# Mutating a minibinder against a Thalassobaculum PAS domain protein

The target is a PAS domain-containing protein from Thalassobaculum.

Target sequence: MTTVSCIRTAALKPRARAFADYWLSLPRTDLIPYRRDFEPGALAGILNTFLIFEIVAPDHFLVRLAGTTVIEHYGREITGQNYLDFRTPQERPITRAAMTLIATHPCGQLVSQAVRTGDGKGRISESFGLPMRDDAGRATLLYYQVDDIRLDDFKTREERYLLEKKTAIRHFIDIGNGIPDFPQVGTLS

Starting binder sequence: MNLDFLKGYTEDELKDMYEQLKEIFEGDTDLAAEYDPEVLAQKREIYDYLTDVFENGLYEEEFQ

The two are predicted to dock like this:
Amino acid sequence: MTTVSCIRTAALKPRARAFADYWLSLPRTDLIPYRRDFEPGALAGILNTFLIFEIVAPDHFLVRLAGTTVIEHYGREITGQNYLDFRTPQERPITRAAMTLIATHPCGQLVSQAVRTGDGKGRISESFGLPMRDDAGRATLLYYQVDDIRLDDFKTREERYLLEKKTAIRHFIDIGNGIPDFPQVGTLS
Amino acid sequence: MNLDFLKGYTEDELKDMYEQLKEIFEGDTDLAAEYDPEVLAQKREIYDYLTDVFENGLYEEEFQ
């Protein structure tokens, strides 16, 4: 059995570690802190890399806020749209299931994604997600810090646009309730 | 690990991913230390596959 990765000890990229450490410092009555206690200034310099979702229904992951770097990566405003509509038909149900578990288990999630941009280049991006309670105290918010593709690698605006993302690696992080039992291809035999 | 997520990418796209992974494992920096050991192990599997594709002859079978 491999060692379960927990949020306090997981090796994380610097921005994700800063996010994790700040998230851990927030007050909470259980495992999930509150949005109202999240002070954007505490993460000065990296908020442009954040993507925040609200689970408004089982199949509706509303984009509440996208940092400027994320917006430039998509090439358009994505706030107000359903994130699941950006996923391929094959990835939509497993993405929904995995993201739901962040809020409901609860847990953290590291994701590596193979991405295709308009310039025809393939890239691997990293993101780290953690749950947050909304103003009503419901565990409905997902905060992701995204280590995105550097924009200065592109010649034109059209080359920046994300054309497709496919999840390469999904890894759950223990925040105090273990990690969920989540099926993997090539599971136990 | 399952590598099906690589299906549908062009040779050039796979080469770009390979070069990014190569920097993690063969670069002269400590980039690997930034990754959880389980994540890094899976990245190693991807890297080993792409090494076979681009350096060890599997390339011709994948793209001919």

All structures here are computed, so every effect on binding is a prediction, not a measurement.

1. Is E34F likely to make the binder stickier toward the target? No, it is predicted to be far less sticky, and the starting design remains the current lead. The binder's Glu34 sits in a loop, where it forms a salt bridge and a backbone hydrogen bond with target Lys13 and rests against target Pro14. With phenylalanine, no reliable binding arrangement emerges. A bulky, uncharged ring may be a poor fit beside the lysine.

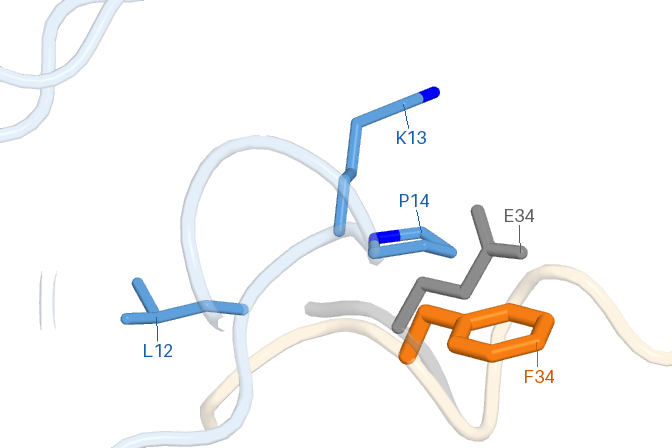
E34F overlaid on the earlier pose, with the old side chain gray, the new one orange and target Leu12, Lys13 and Pro14 blue. In every panel, a dashed line is a polar contact in that particular model; the text goes by what most predictions agree on, which may be fewer bonds.

2. If the current lead acquires Y9F, which direction would predicted binding move? Upward, most likely, and this variant becomes the current lead. The binder's loop residue Tyr9 lies against target Ala114, Arg116 and Lys166 and hydrogen-bonds to the Ala114 backbone. Phenylalanine gives up that bond but keeps those neighbors and adds target Val115 and Glu164. Elsewhere, binder Gln20 shifts its packing from target Arg123 to Ile124, and binder Glu34 leaves target Pro14. The ring plausibly settles against the target's strands better without its hydroxyl.

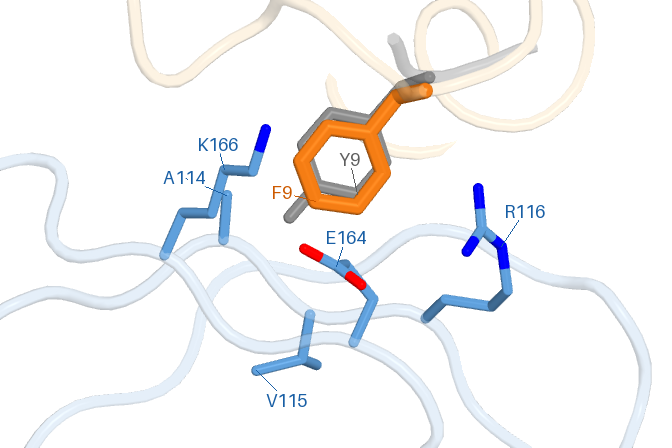
Y9F beside target Ala114, Val115, Arg116, Glu164 and Lys166.

3. Would you expect E62K to loosen this binder's hold on the target? No, the modeled hold is about the same, and the mutation is not kept. Position 62 is in the binder's third helix, where neither glutamate nor lysine makes lasting contact with the target. That probably explains why reversing the charge matters so little.

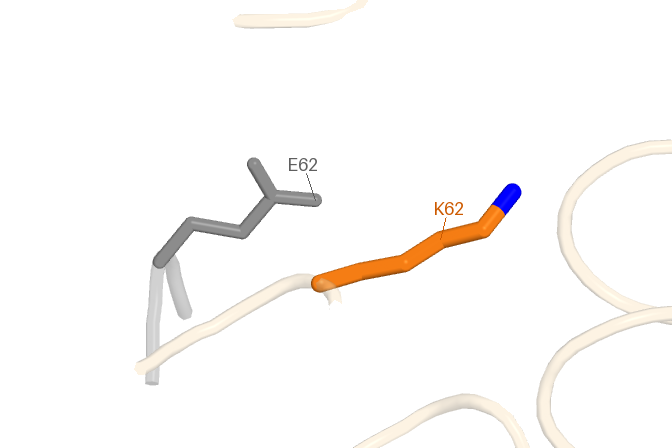
E62K with the old binder overlaid on the new pose and no target residue near enough to draw.

4. Is predicted binding diminished in the E13Y variant? Yes, greatly, so the current lead stands. From the binder's first helix, Glu13 makes a salt bridge with target Arg116 and touches target Gly122. The tyrosine variant cannot be placed on the target with confidence. Losing the negative charge that pairs with the arginine is a likely cause, though the ring's bulk may contribute.

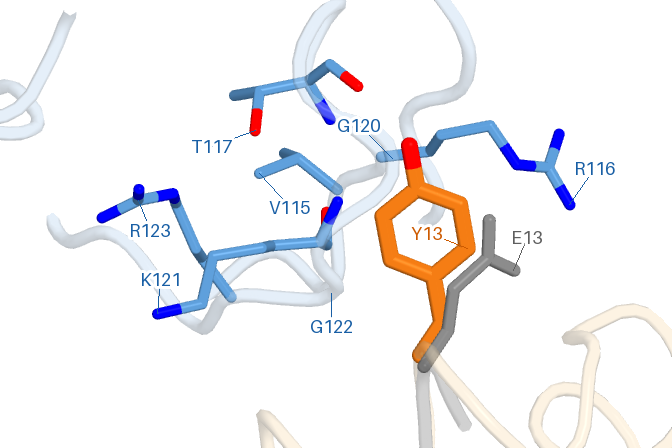
E13Y overlaid on the earlier pose, near target residues including Arg116, Gly120, Lys121 and Gly122.

5. Is E34G likely to make the binder stickier? No, likely less sticky, and it is set aside. In the current lead, Glu34 leans on target Lys13 and pairs with its charge. Glycine makes a backbone hydrogen bond to that lysine but has no side chain to offer. The setback is milder than with phenylalanine in round 1, suggesting that this loop copes better with losing glutamate than with receiving a large ring in its place.

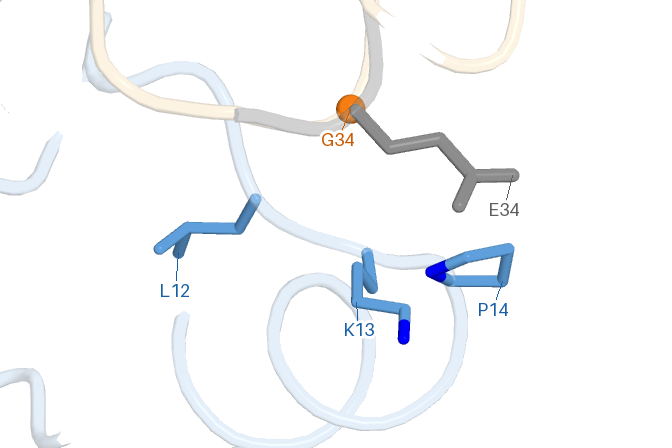
E34G beside target Leu12, Lys13 and Pro14.

6. Suppose the current lead acquires E13R: which way would binding be expected to move? Sharply downward, so the binder keeps Glu13. Arginine replaces the acidic partner of target Arg116 with a like charge, and no convincing complex is predicted. Together with round 4, this points to the salt bridge as the feature that both replacements lack.

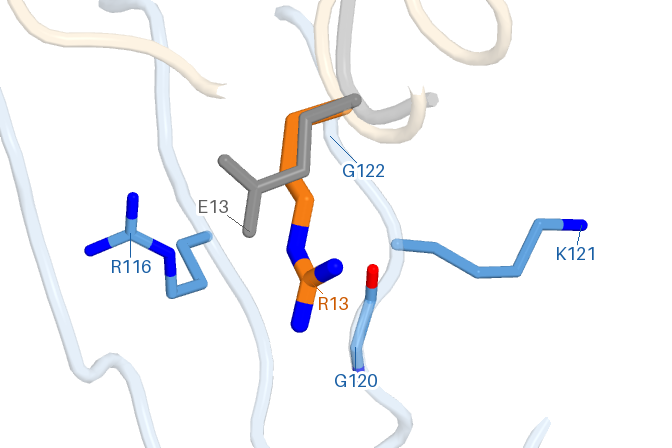
E13R overlaid on the earlier pose, with target Arg116, Gly120, Lys121 and Gly122.

7. Would you expect F9D to loosen the binder's hold? Yes, it is predicted to loosen severely, and Phe9 stays. The binder's ring covers target Ala114 and Val115 and reaches Arg116, Glu164 and Lys166, whereas the aspartate variant has no dependable placement. Despite the positive charges nearby, this patch appears to favor a broad nonpolar surface over a small acid that is costly to take out of water.

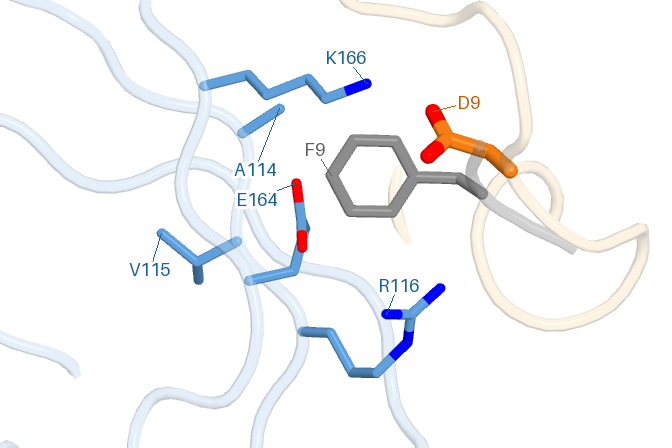
F9D overlaid on the earlier pose, with target Ala114, Val115, Arg116, Glu164 and Lys166.

8. Is modeled binding diminished in the Y35K variant? Yes, by a wide margin, and the current lead is unchanged. The binder's loop residue Tyr35 hydrogen-bonds to target Lys13 and lies against target Glu126. Lysine could in principle pair with that glutamate, yet the variant finds no well-defined position. Loss of the ring or repulsion from target Lys13 could be responsible.

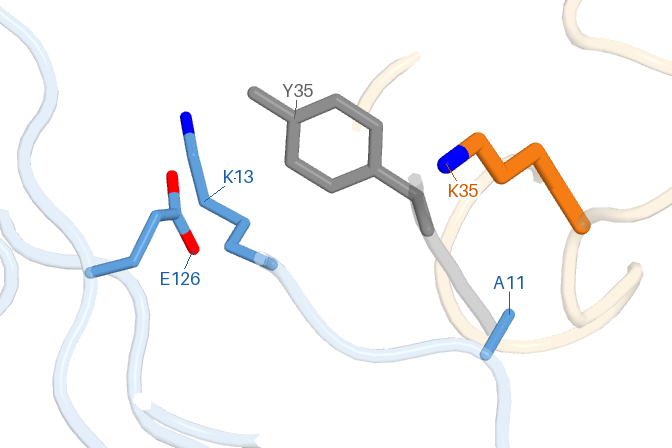
Y35K overlaid on the earlier pose, with target Ala11, Lys13 and Glu126.

9. Is D36T likely to make the binder stickier toward the target? No, likely much less sticky, so it is dropped. Asp36, in the loop before the binder's second helix, hydrogen-bonds to target Ser5 and His171, and its backbone bonds to that of target Ala11. With threonine, the complex is too uncertain to read contacts from. Its branched side chain may suit the loop's shape poorly, but this round alone cannot separate that from the loss of aspartate's bonds.

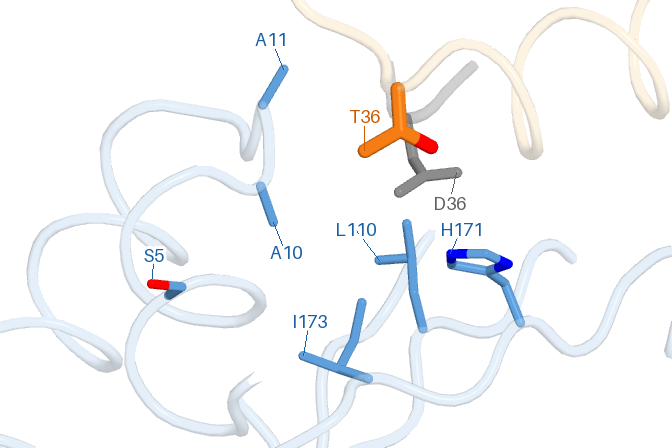
D36T among target Ser5, Ala10, Ala11, Leu110, His171 and Ile173.

10. If the current lead takes on K43R, where would predicted binding go? Steeply downward, so Lys43 is retained. This residue of the binder's second helix forms a hydrogen bond with target Ser112 and a salt bridge with target Glu126. Arginine preserves the charge, yet yields no trustworthy docking arrangement. Positive charge is evidently not enough. The forked, charged tip may fit badly here, although the contacts do not establish why.

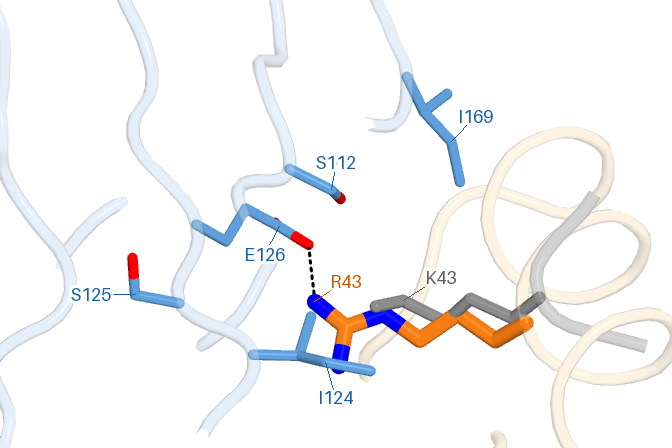
K43R beside target Ser112, Ile124, Ser125, Glu126 and Ile169.

11. Would you expect F5Y to loosen the hold on the target? Yes, the computed hold is far looser, and the mutation is left behind. The binder's loop residue Phe5 nestles against target Ala114, Thr167 and Ala168. Adding a hydroxyl leaves the binder's position unresolved, perhaps because this largely nonpolar spot offers it neither room nor a partner. As at position 9, the predictions prefer phenylalanine to tyrosine.

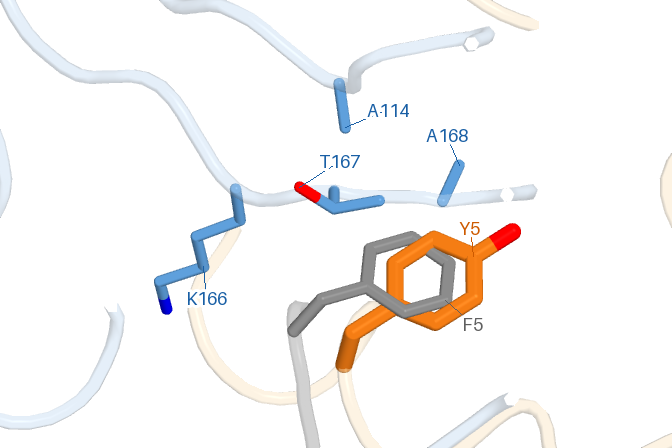
F5Y beside target Ala114, Lys166, Thr167 and Ala168.

12. Is predicted binding diminished in the K43W variant? No, it is about level, though that does not displace the current lead. Tryptophan trades lysine's hydrogen bond and salt bridge for packing against target Ser112, Ile124, Ala168 and Ile169. Binder Gln20 moves its packing from target Ile124 to Arg123 and bonds to the target's Gly122 backbone. Meanwhile, binder Lys7 loses its backbone hydrogen bond to target Lys166, and binder Glu34 loses its salt bridge to target Lys13. The gains and losses seem to cancel.

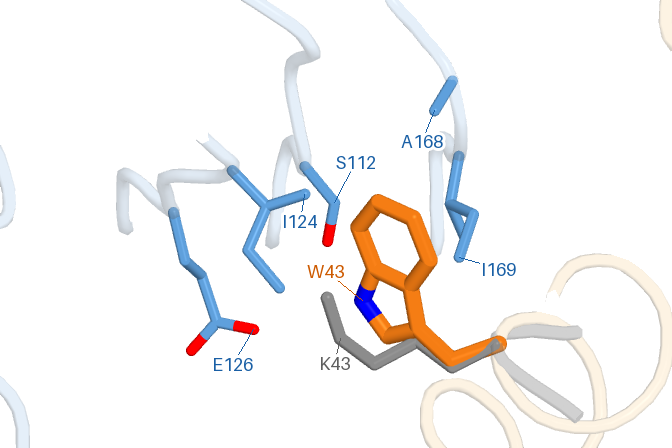
K43W beside target Ser112, Ile124, Glu126, Ala168 and Ile169.

13. Is K43Y likely to make the binder stickier? No, likely about unchanged, and Lys43 again stays. Tyrosine keeps a hydrogen bond to target Ser112, replaces the salt bridge to Glu126 with a hydrogen bond, and lies against Ile124 and Ile169. Possibly offsetting this, binder Glu34 loses its charge pairing with target Lys13, and binder Asp36 its backbone bond with target Ala11. Since both aromatics are tolerated, size alone cannot explain arginine's result.

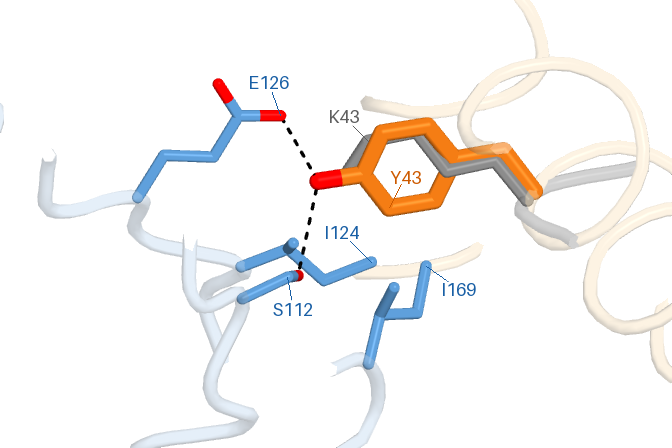
K43Y beside target Ser112, Ile124, Glu126 and Ile169.

14. Were the current lead to acquire M17V, which direction would binding move? Far downward, by prediction, so Met17 remains. It extends from the binder's first helix to target Ala114, Gly122, Arg123 and Ile124, while the valine variant has no clear seat on the target. Valine is probably too short to span this patch, and its branching is also less favorable in a helix.

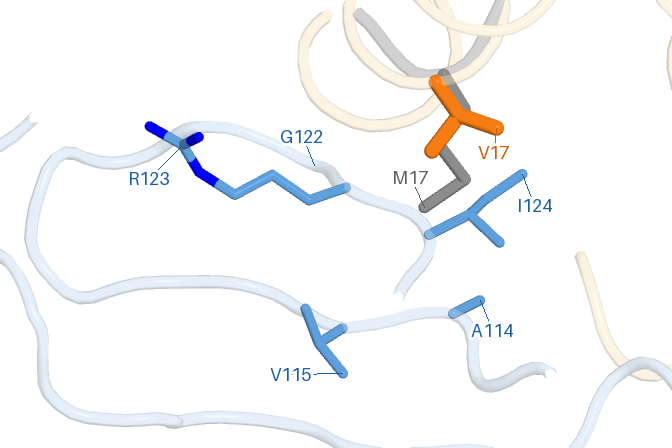
M17V overlaid on the earlier pose, with target Ala114, Val115, Gly122, Arg123 and Ile124.

15. Would you expect D36P to loosen this binder's hold? No, it is predicted to tighten it, and the variant becomes the current lead. Proline gives up aspartate's hydrogen bonds and fits against target Ala11, Leu110 and His171, while binder Phe5 loses touch with target Thr167. Those bonds are therefore dispensable, and their loss alone seems unlikely to explain round 9. Proline may combine nonpolar contact with a constrained loop shape that threonine does not supply.

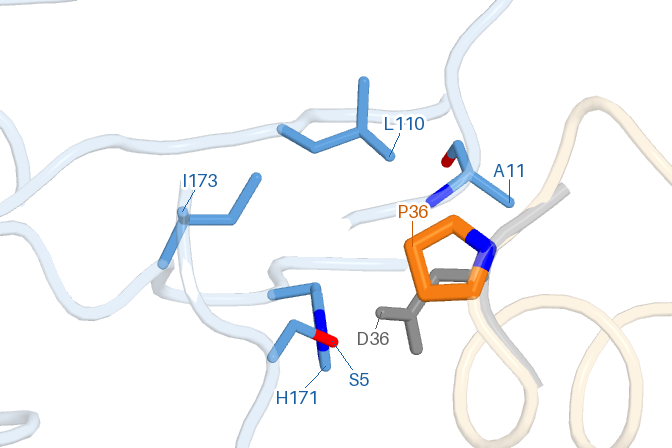
D36P among target Ser5, Ala11, Leu110, His171 and Ile173.

The best design of the series carries Y9F and D36P. Its complex is modeled with confidence, and its predicted binding is far better than that of the starting design.

Final binder sequence: MNLDFLKGFTEDELKDMYEQLKEIFEGDTDLAAEYPPEVLAQKREIYDYLTDVFENGLYEEEFQ

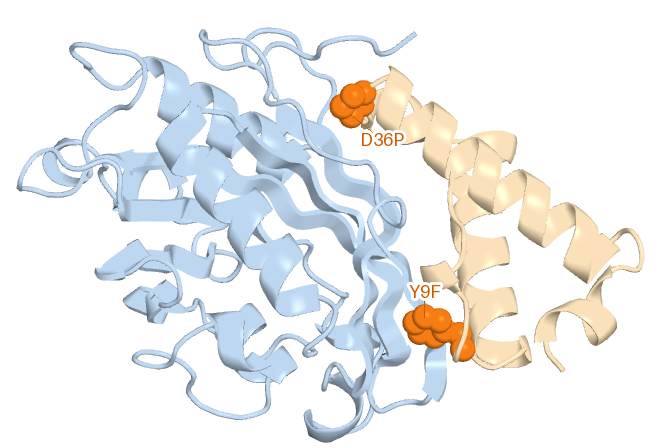
The final complex, with the target pale blue, the binder pale orange and the side chains changed by Y9F and D36P as orange spheres.

What does this target want from a binder? The predictions favor nonpolar side chains on the target's strands around Ala114 and Ile124: phenylalanine at binder positions 5 and 9, and the long methionine at 17. They favor glutamate at 13, opposite target Arg116. In the binder loop beside target Lys13, they favor glutamate at 34, tyrosine at 35 and proline at 36, which reaches target Leu110 and His171. Binder position 43 accepts either lysine paired with target Glu126 or an aromatic against target Ile124 and Ile169. The binder's Asp16, Gln20, Leu21, Glu38, Val39 and Gln42 also line the modeled interface, as do backbone hydrogen bonds from Lys7 and Gly8, but their preferences are untested.

On the binder, the predictions disfavor a ring hydroxyl at 5 or 9, aspartate at 9, tyrosine or arginine at 13, and valine at 17. They also count against phenylalanine or glycine at 34, lysine at 35, threonine at 36 and arginine at 43, while reversing the charge at 62, away from the interface, offers no expected gain.